Side-chain swaps in a minibinder against a plant C2 domain

The target was a C2 domain from Dillenia turbinata.

Target sequence: MARVRIVEITVINAKNLKAVRKESKMKVYAKISINGKPKTEKKTPVDKKGKRGPTWNFPVKYSLGERAVTAYGVMLQIELYCKRTCWKDKYIGEVSVPMKDLFARSNGNSGGGIVSYEVTRGSHKSQGEVTFSCAFSDVKTTKKWKKWLSGALNIATQVIVFY

Starting binder sequence: NVIAEIEARLVVAATAAMRLYRRLHPGASLEEAQRFIRNEQEQGVLVYPVEEDEEEQEIAEMEALLEFLRELARELAEELAQQ

Modelled complex:
């Protein structure tokens, strides 16, 4: 029986970002993921006006297994890129926050808290900050995992017996 | 169809995980191998996006399950190689 919790994250803005281009050409978007996994990736629209201080107010939701908010290895990642018309997008920096820490800050209850984290480049500090809100739901039971896992295991058992 | 493709991949990954478990635990029944995998899934960390479309949500859930099975198989294979 799978038990899941929903986290709603609204990526609000960033401020004082490092200028990786001429400031007038800073057209910034954020890429949100869990542990950098492509299948969890969501991108904000590009903010064409904010330059080094983009604003998106972009909501994203994730379904988390019950242990995702107590494990150390589950990281919310928000990567920042400068969009370029004829070139590869230019990396500005990122924030990486343990889901455990976000959940602990909420006390596992209600209330979308607004938090801000310093932008880094890998393990080194850079400049600027990202601000987002984060709200966790209660744990709910889902039956969908049960269907797919049971089906796969039953067929696999038959494969092993006959092949 | 995308769902059918993912279903086939789930079977392949589940088969690999069950075979590897039984190689690590000689004498384990197929039922014991299934129980192990179910228990690992219930204790694991699962993350997938919430999608508005029901089919997209189902695909996201199946893909997360596939990733779990492949990671479990990889861990079992690594453990077996250390014997």

All structures and binding effects described here were predicted by computation, and none was measured.

1. The first mutant carried Q41->D, V45->P and L46->T, and was predicted to bind better than the starting design. In binder helix 2, Q41 had rested against target L149; D41 kept that contact and added hydrogen bonds to target W145 and the M1 backbone. The loop residues P45 and T46 kept their predecessors' partners. The new bonds were a plausible source of the gain, although no swap was tested alone. This mutant became the template, the base for further swaps.

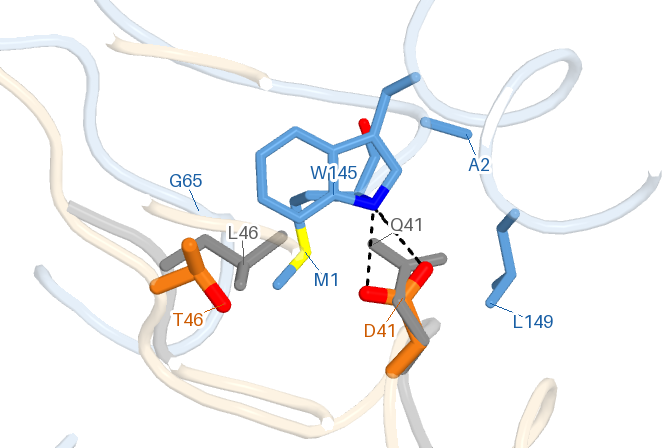
Binder swaps L46->T and Q41->D beside target M1, G65, W145 and L149, with old side chains gray, new ones orange and target residues blue. These views use one predicted model apiece and draw its polar contacts as dashes; the text goes by what most predictions agree on, which may be fewer bonds.

2. With Y48->G, V50->A and L65->V, the modelled interaction became much weaker. On the binder's strand, G48 kept the backbone hydrogen bond to target S63 but had no ring to lay against W145. Binder A50 lost its backbone bond to target K61 and its contacts with Y62 and S63, while V65 in helix 3 fell short of target W148. All three swaps removed nonpolar bulk, probably loosening the fit.

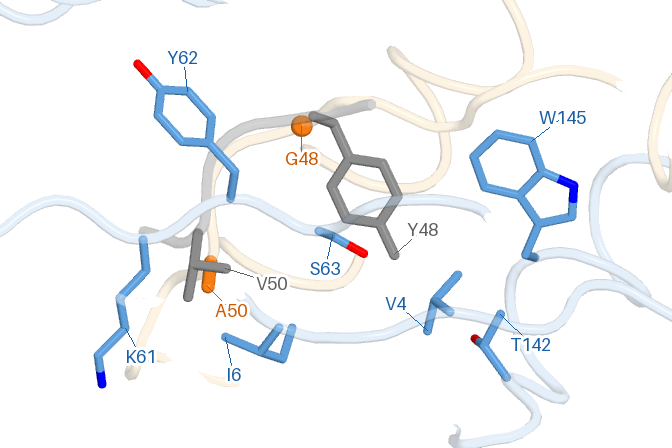
Binder swaps V50->A and Y48->G near target K61, Y62, S63 and W145.

3. The helix 3 swaps E58->D, A64->Q and L69->V scored below the template. Binder D58 preserved the salt bridge to target K144, and position 69 remained marginal. Q64, however, only grazed target W145, where the small alanine had fitted closely, and binder D41 lost its hydrogen bond to that tryptophan. Disturbance around this ring may have accounted for the decline.

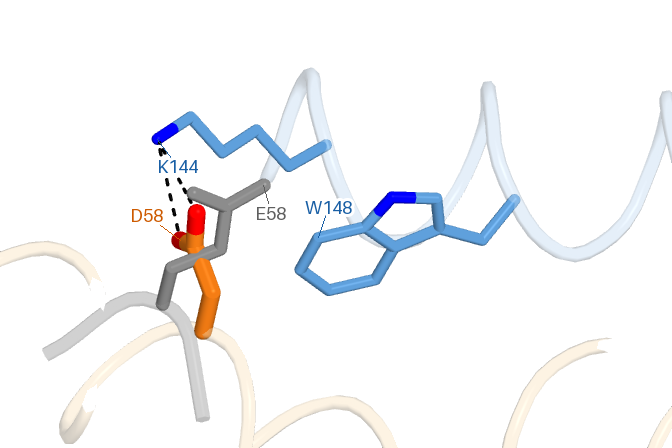
Binder swap E58->D with target K144 and W148.

4. Combining L10->A, I37->F and E58->R was expected to hurt. Binder A10 touched target W148, and F37 met target L153 as isoleucine had. R58 reversed the charge facing target K144 and lost both the salt bridge and the contact with W148, making it the likeliest of the three to be costly.

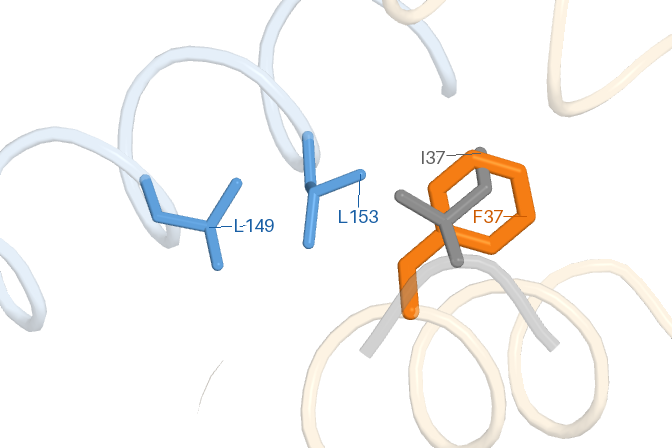
Binder swap I37->F beside target L149 and L153.

5. The mutant with L10->M, E61->N and L65->F ranked far lower than the template. Binder M10 settled against target W148, but the shorter N61 largely withdrew from it. F65 still met target W145, W148 and L149, yet binder A14 and M18 lost contacts with the same target helix. The larger ring may have wedged the surfaces apart.

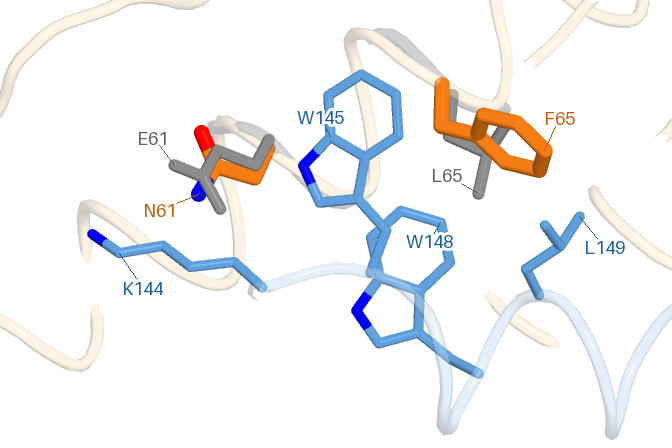
Binder swaps L65->F and E61->N near target K144, W145, W148 and L149.

6. Together, R38->Y, G44->A and P45->L strengthened the modelled interaction. In binder helix 2, Y38 traded a hydrogen bond to target S150 for broader packing across L149, S150 and L153. In the loop, L45 reached target A71 in place of A68, while A44 stayed peripheral. Added nonpolar contact may have contributed, but the three effects could not be separated. This mutant became the template.

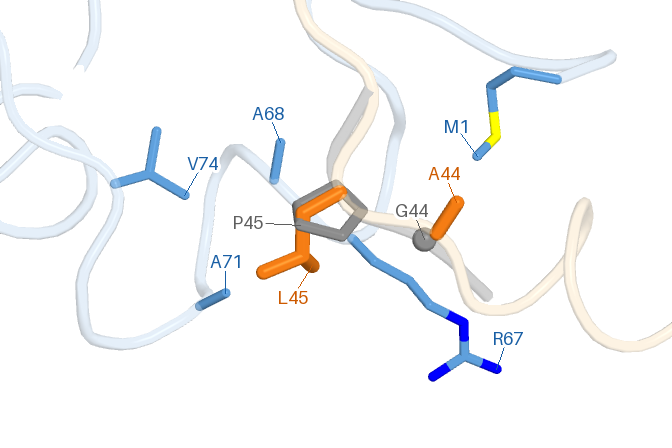
Binder swaps P45->L and G44->A near target M1, R67, A68, A71 and V74.

7. Much worse binding was predicted for A44->N, L65->I and E71->A. Binder positions 44 and 71 had little or no contact before or after, and I65 retained all of leucine's partners. Elsewhere, binder D41 lost its bond to target M1, and binder E58 its salt bridge to target K144. Isoleucine branches closer to the backbone and may have shifted the packing, but the local contacts did not explain so large a drop.

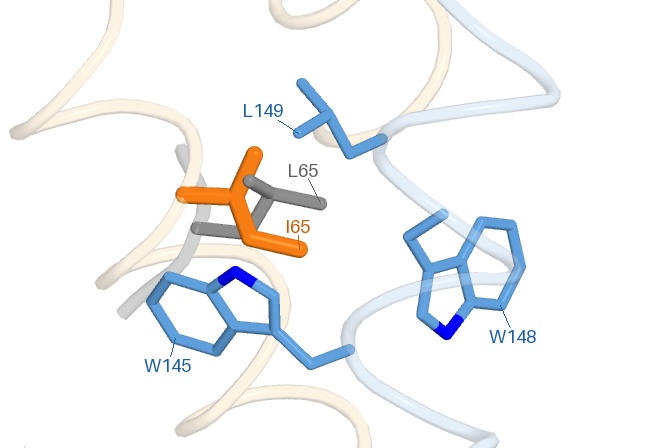
Binder swap L65->I with target W145, W148 and L149.

8. The swaps Y38->M, E51->D and M62->K ranked lower than the template. Binder M38 no longer touched target S150, and D51, one methylene shorter than glutamate, lost the loop's salt bridge to target K42. K62 still lay against target W148, but the nearby pairing of binder E58 with target K144 disappeared. The lost charge pairs offered a reasonable explanation.

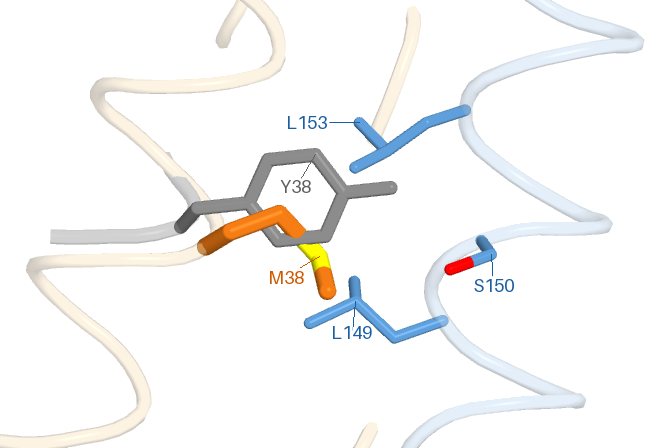
Binder swap Y38->M beside target L149, S150 and L153.

9. A mutant bearing L10->R, L30->Y and Q43->K scored far below the template. Its position on the target could not be modelled reliably, so its contacts were unknown. In the template, binder L30 had nestled against target T157 and I160, and Q43 had hydrogen-bonded to target R67. A lysine facing that arginine might have been repelled, though this remained conjecture.

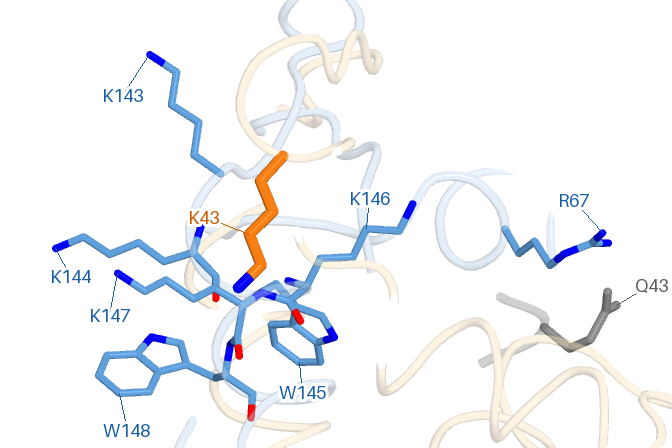
Binder swap Q43->K, overlaid on the template's pose, with target R67 and K143 through W148.

10. The modelled interaction weakened with E7->M, V11->I and M62->F. In binder helix 1, M7 gained contact with target G151 and A152, and I11 touched A152 as well as I155. Binder F62 stayed on target W148. Farther away, binder P49 left target T40 and binder E67 lost its salt bridge to target K37, suggesting that extra bulk in one region carried a cost in another.

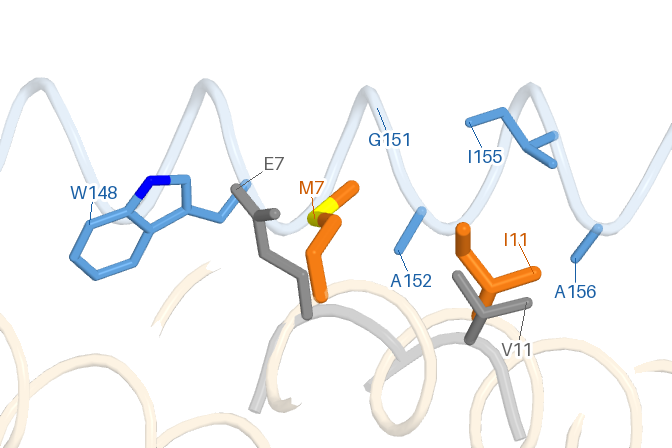
Binder swaps V11->I and E7->M near target G151, A152 and I155.

11. The set E42->W, M62->I and L65->V was expected to hurt greatly. Binder I62 kept its contact with target W148, but V65 again failed to reach that ring. W42 moved onto target W145 and L149, while binder D41 lost its hydrogen bonds to target M1 and W145. The new tryptophan may have displaced its neighbor, compounding the loss at position 65.

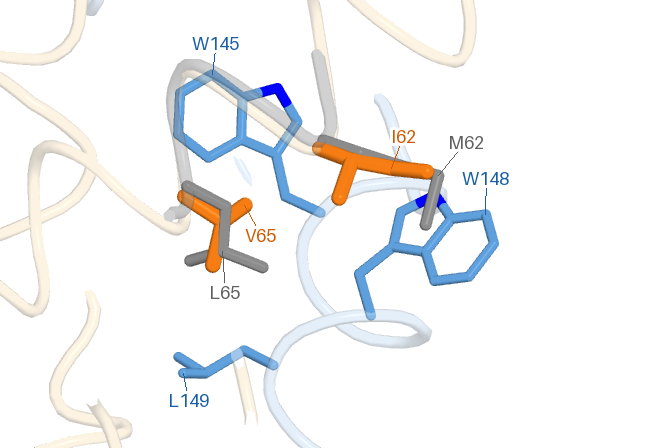
Binder swaps L65->V and M62->I with target W145, W148 and L149.

12. With L30->H, E42->K and L65->F, the mutant was predicted to bind far worse. In binder helix 2, H30 added a contact with target V161, but K42 lost the backbone hydrogen bond to target R67. F65 lost target W145. As in mutant 5, binder A14 and M18 parted from target A152 and L153, reinforcing the suspicion that phenylalanine fitted poorly.

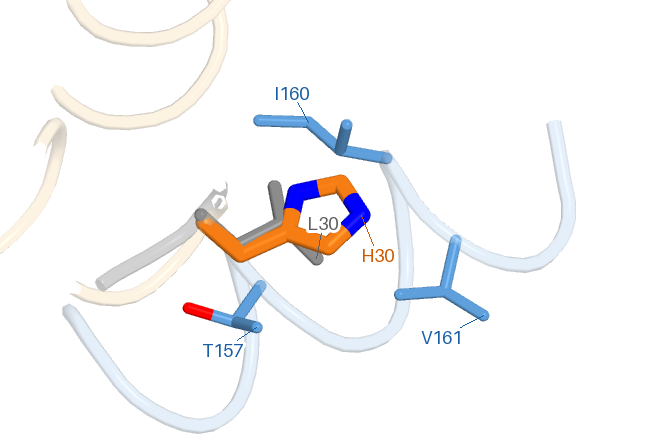
Binder swap L30->H beside target T157, I160 and V161.

13. The combination E7->K, Y48->F and E63->D ranked far lower than the template, and no dependable model of the complex emerged. Binder E7 had made no lasting contact, Y48 had leaned on target S63 and W145, and E63 had paired with target K39. Removing the tyrosine hydroxyl or shortening the acid could have mattered, but the cause stayed unresolved.

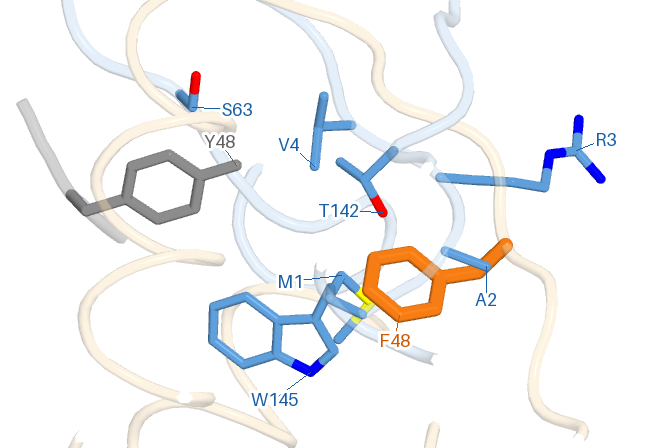
Binder swap Y48->F, overlaid on the template's pose, near target M1, S63 and W145.

14. The mutant carrying Y38->R, L45->P and E71->R scored above the template and replaced it. Binder R38 recovered its hydrogen bond to target S150, and P45 touched target R67 and A71 but not V74. R71 lay near target K37, normally an unfavorable meeting of positive charges, so the contacts did not readily explain the gain. Since two swaps were reversions, only A44 and R71 distinguished this design from the lower-ranked mutant 1.

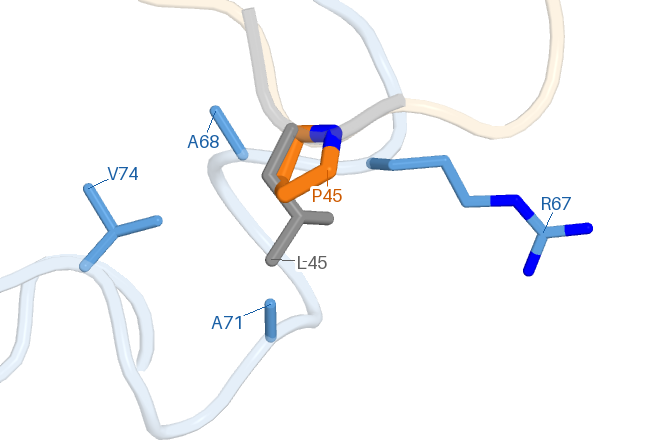
Binder swap L45->P with target R67, A68, A71 and V74.

15. Introducing R38->L, V50->D and A64->W made the modelled interaction much weaker. Binder L38 could not hydrogen-bond to target S150. D50 gained a salt bridge to target K42 but gave up its backbone bond and packing along the target's K61 to S63 strand. Both W64 and binder D41 lost contact with target W145. Any of these losses could have contributed.

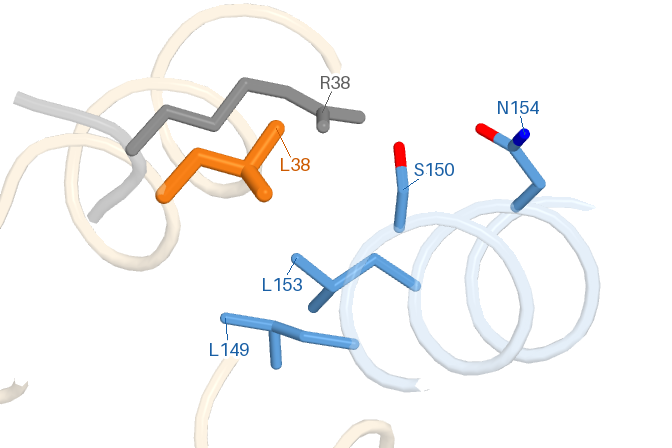
Binder swap R38->L beside target L149, S150, L153 and N154.

Mutant 14 was the best design overall and was predicted to bind far better than the start. It carried Q41->D, G44->A, V45->P, L46->T and E71->R.

Final binder sequence: NVIAEIEARLVVAATAAMRLYRRLHPGASLEEAQRFIRNEDEQAPTVYPVEEDEEEQEIAEMEALLEFLRRLARELAEELAQQ

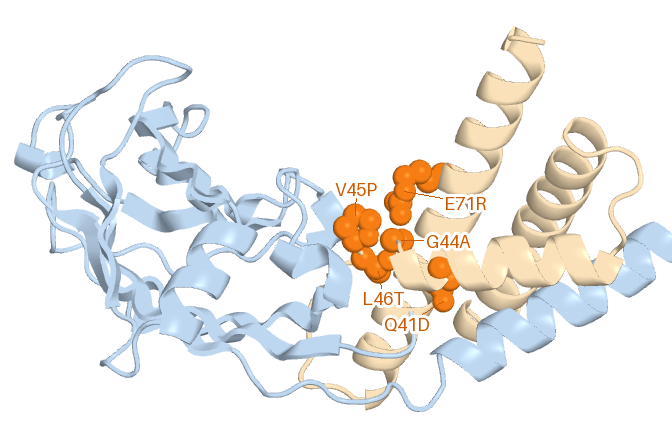
The final complex, with the target pale blue, the binder pale orange and side chains that differ from the start as orange spheres.

The predictions favored a close nonpolar fit along the target helix from W145 to I160, supplied by binder V11, A14, M18, L30, I37, M62, A64 and L65. Leucine appeared to suit position 65, since every mutant with valine, isoleucine or phenylalanine there ranked far lower, and alanine fared better than larger residues at 64. A second anchor was the backbone pairing of binder T46, Y48 and V50 with target G65, S63 and K61, with tyrosine preferred at 48 and valine at 50.

Around these anchors, the predictions favored a hydrogen-bonding aspartate at binder position 41, arginine or tyrosine at 38, and glutamates at 51, 58, 63 and 67 to reach target K42, K144, K39 and K37. Position 45 accepted proline or leucine. The changes to avoid were trimming the strand's packing, crowding target W145 and W148, and shortening those glutamates or reversing their charge. Because swaps always came in groups, each single-position preference remained an inference.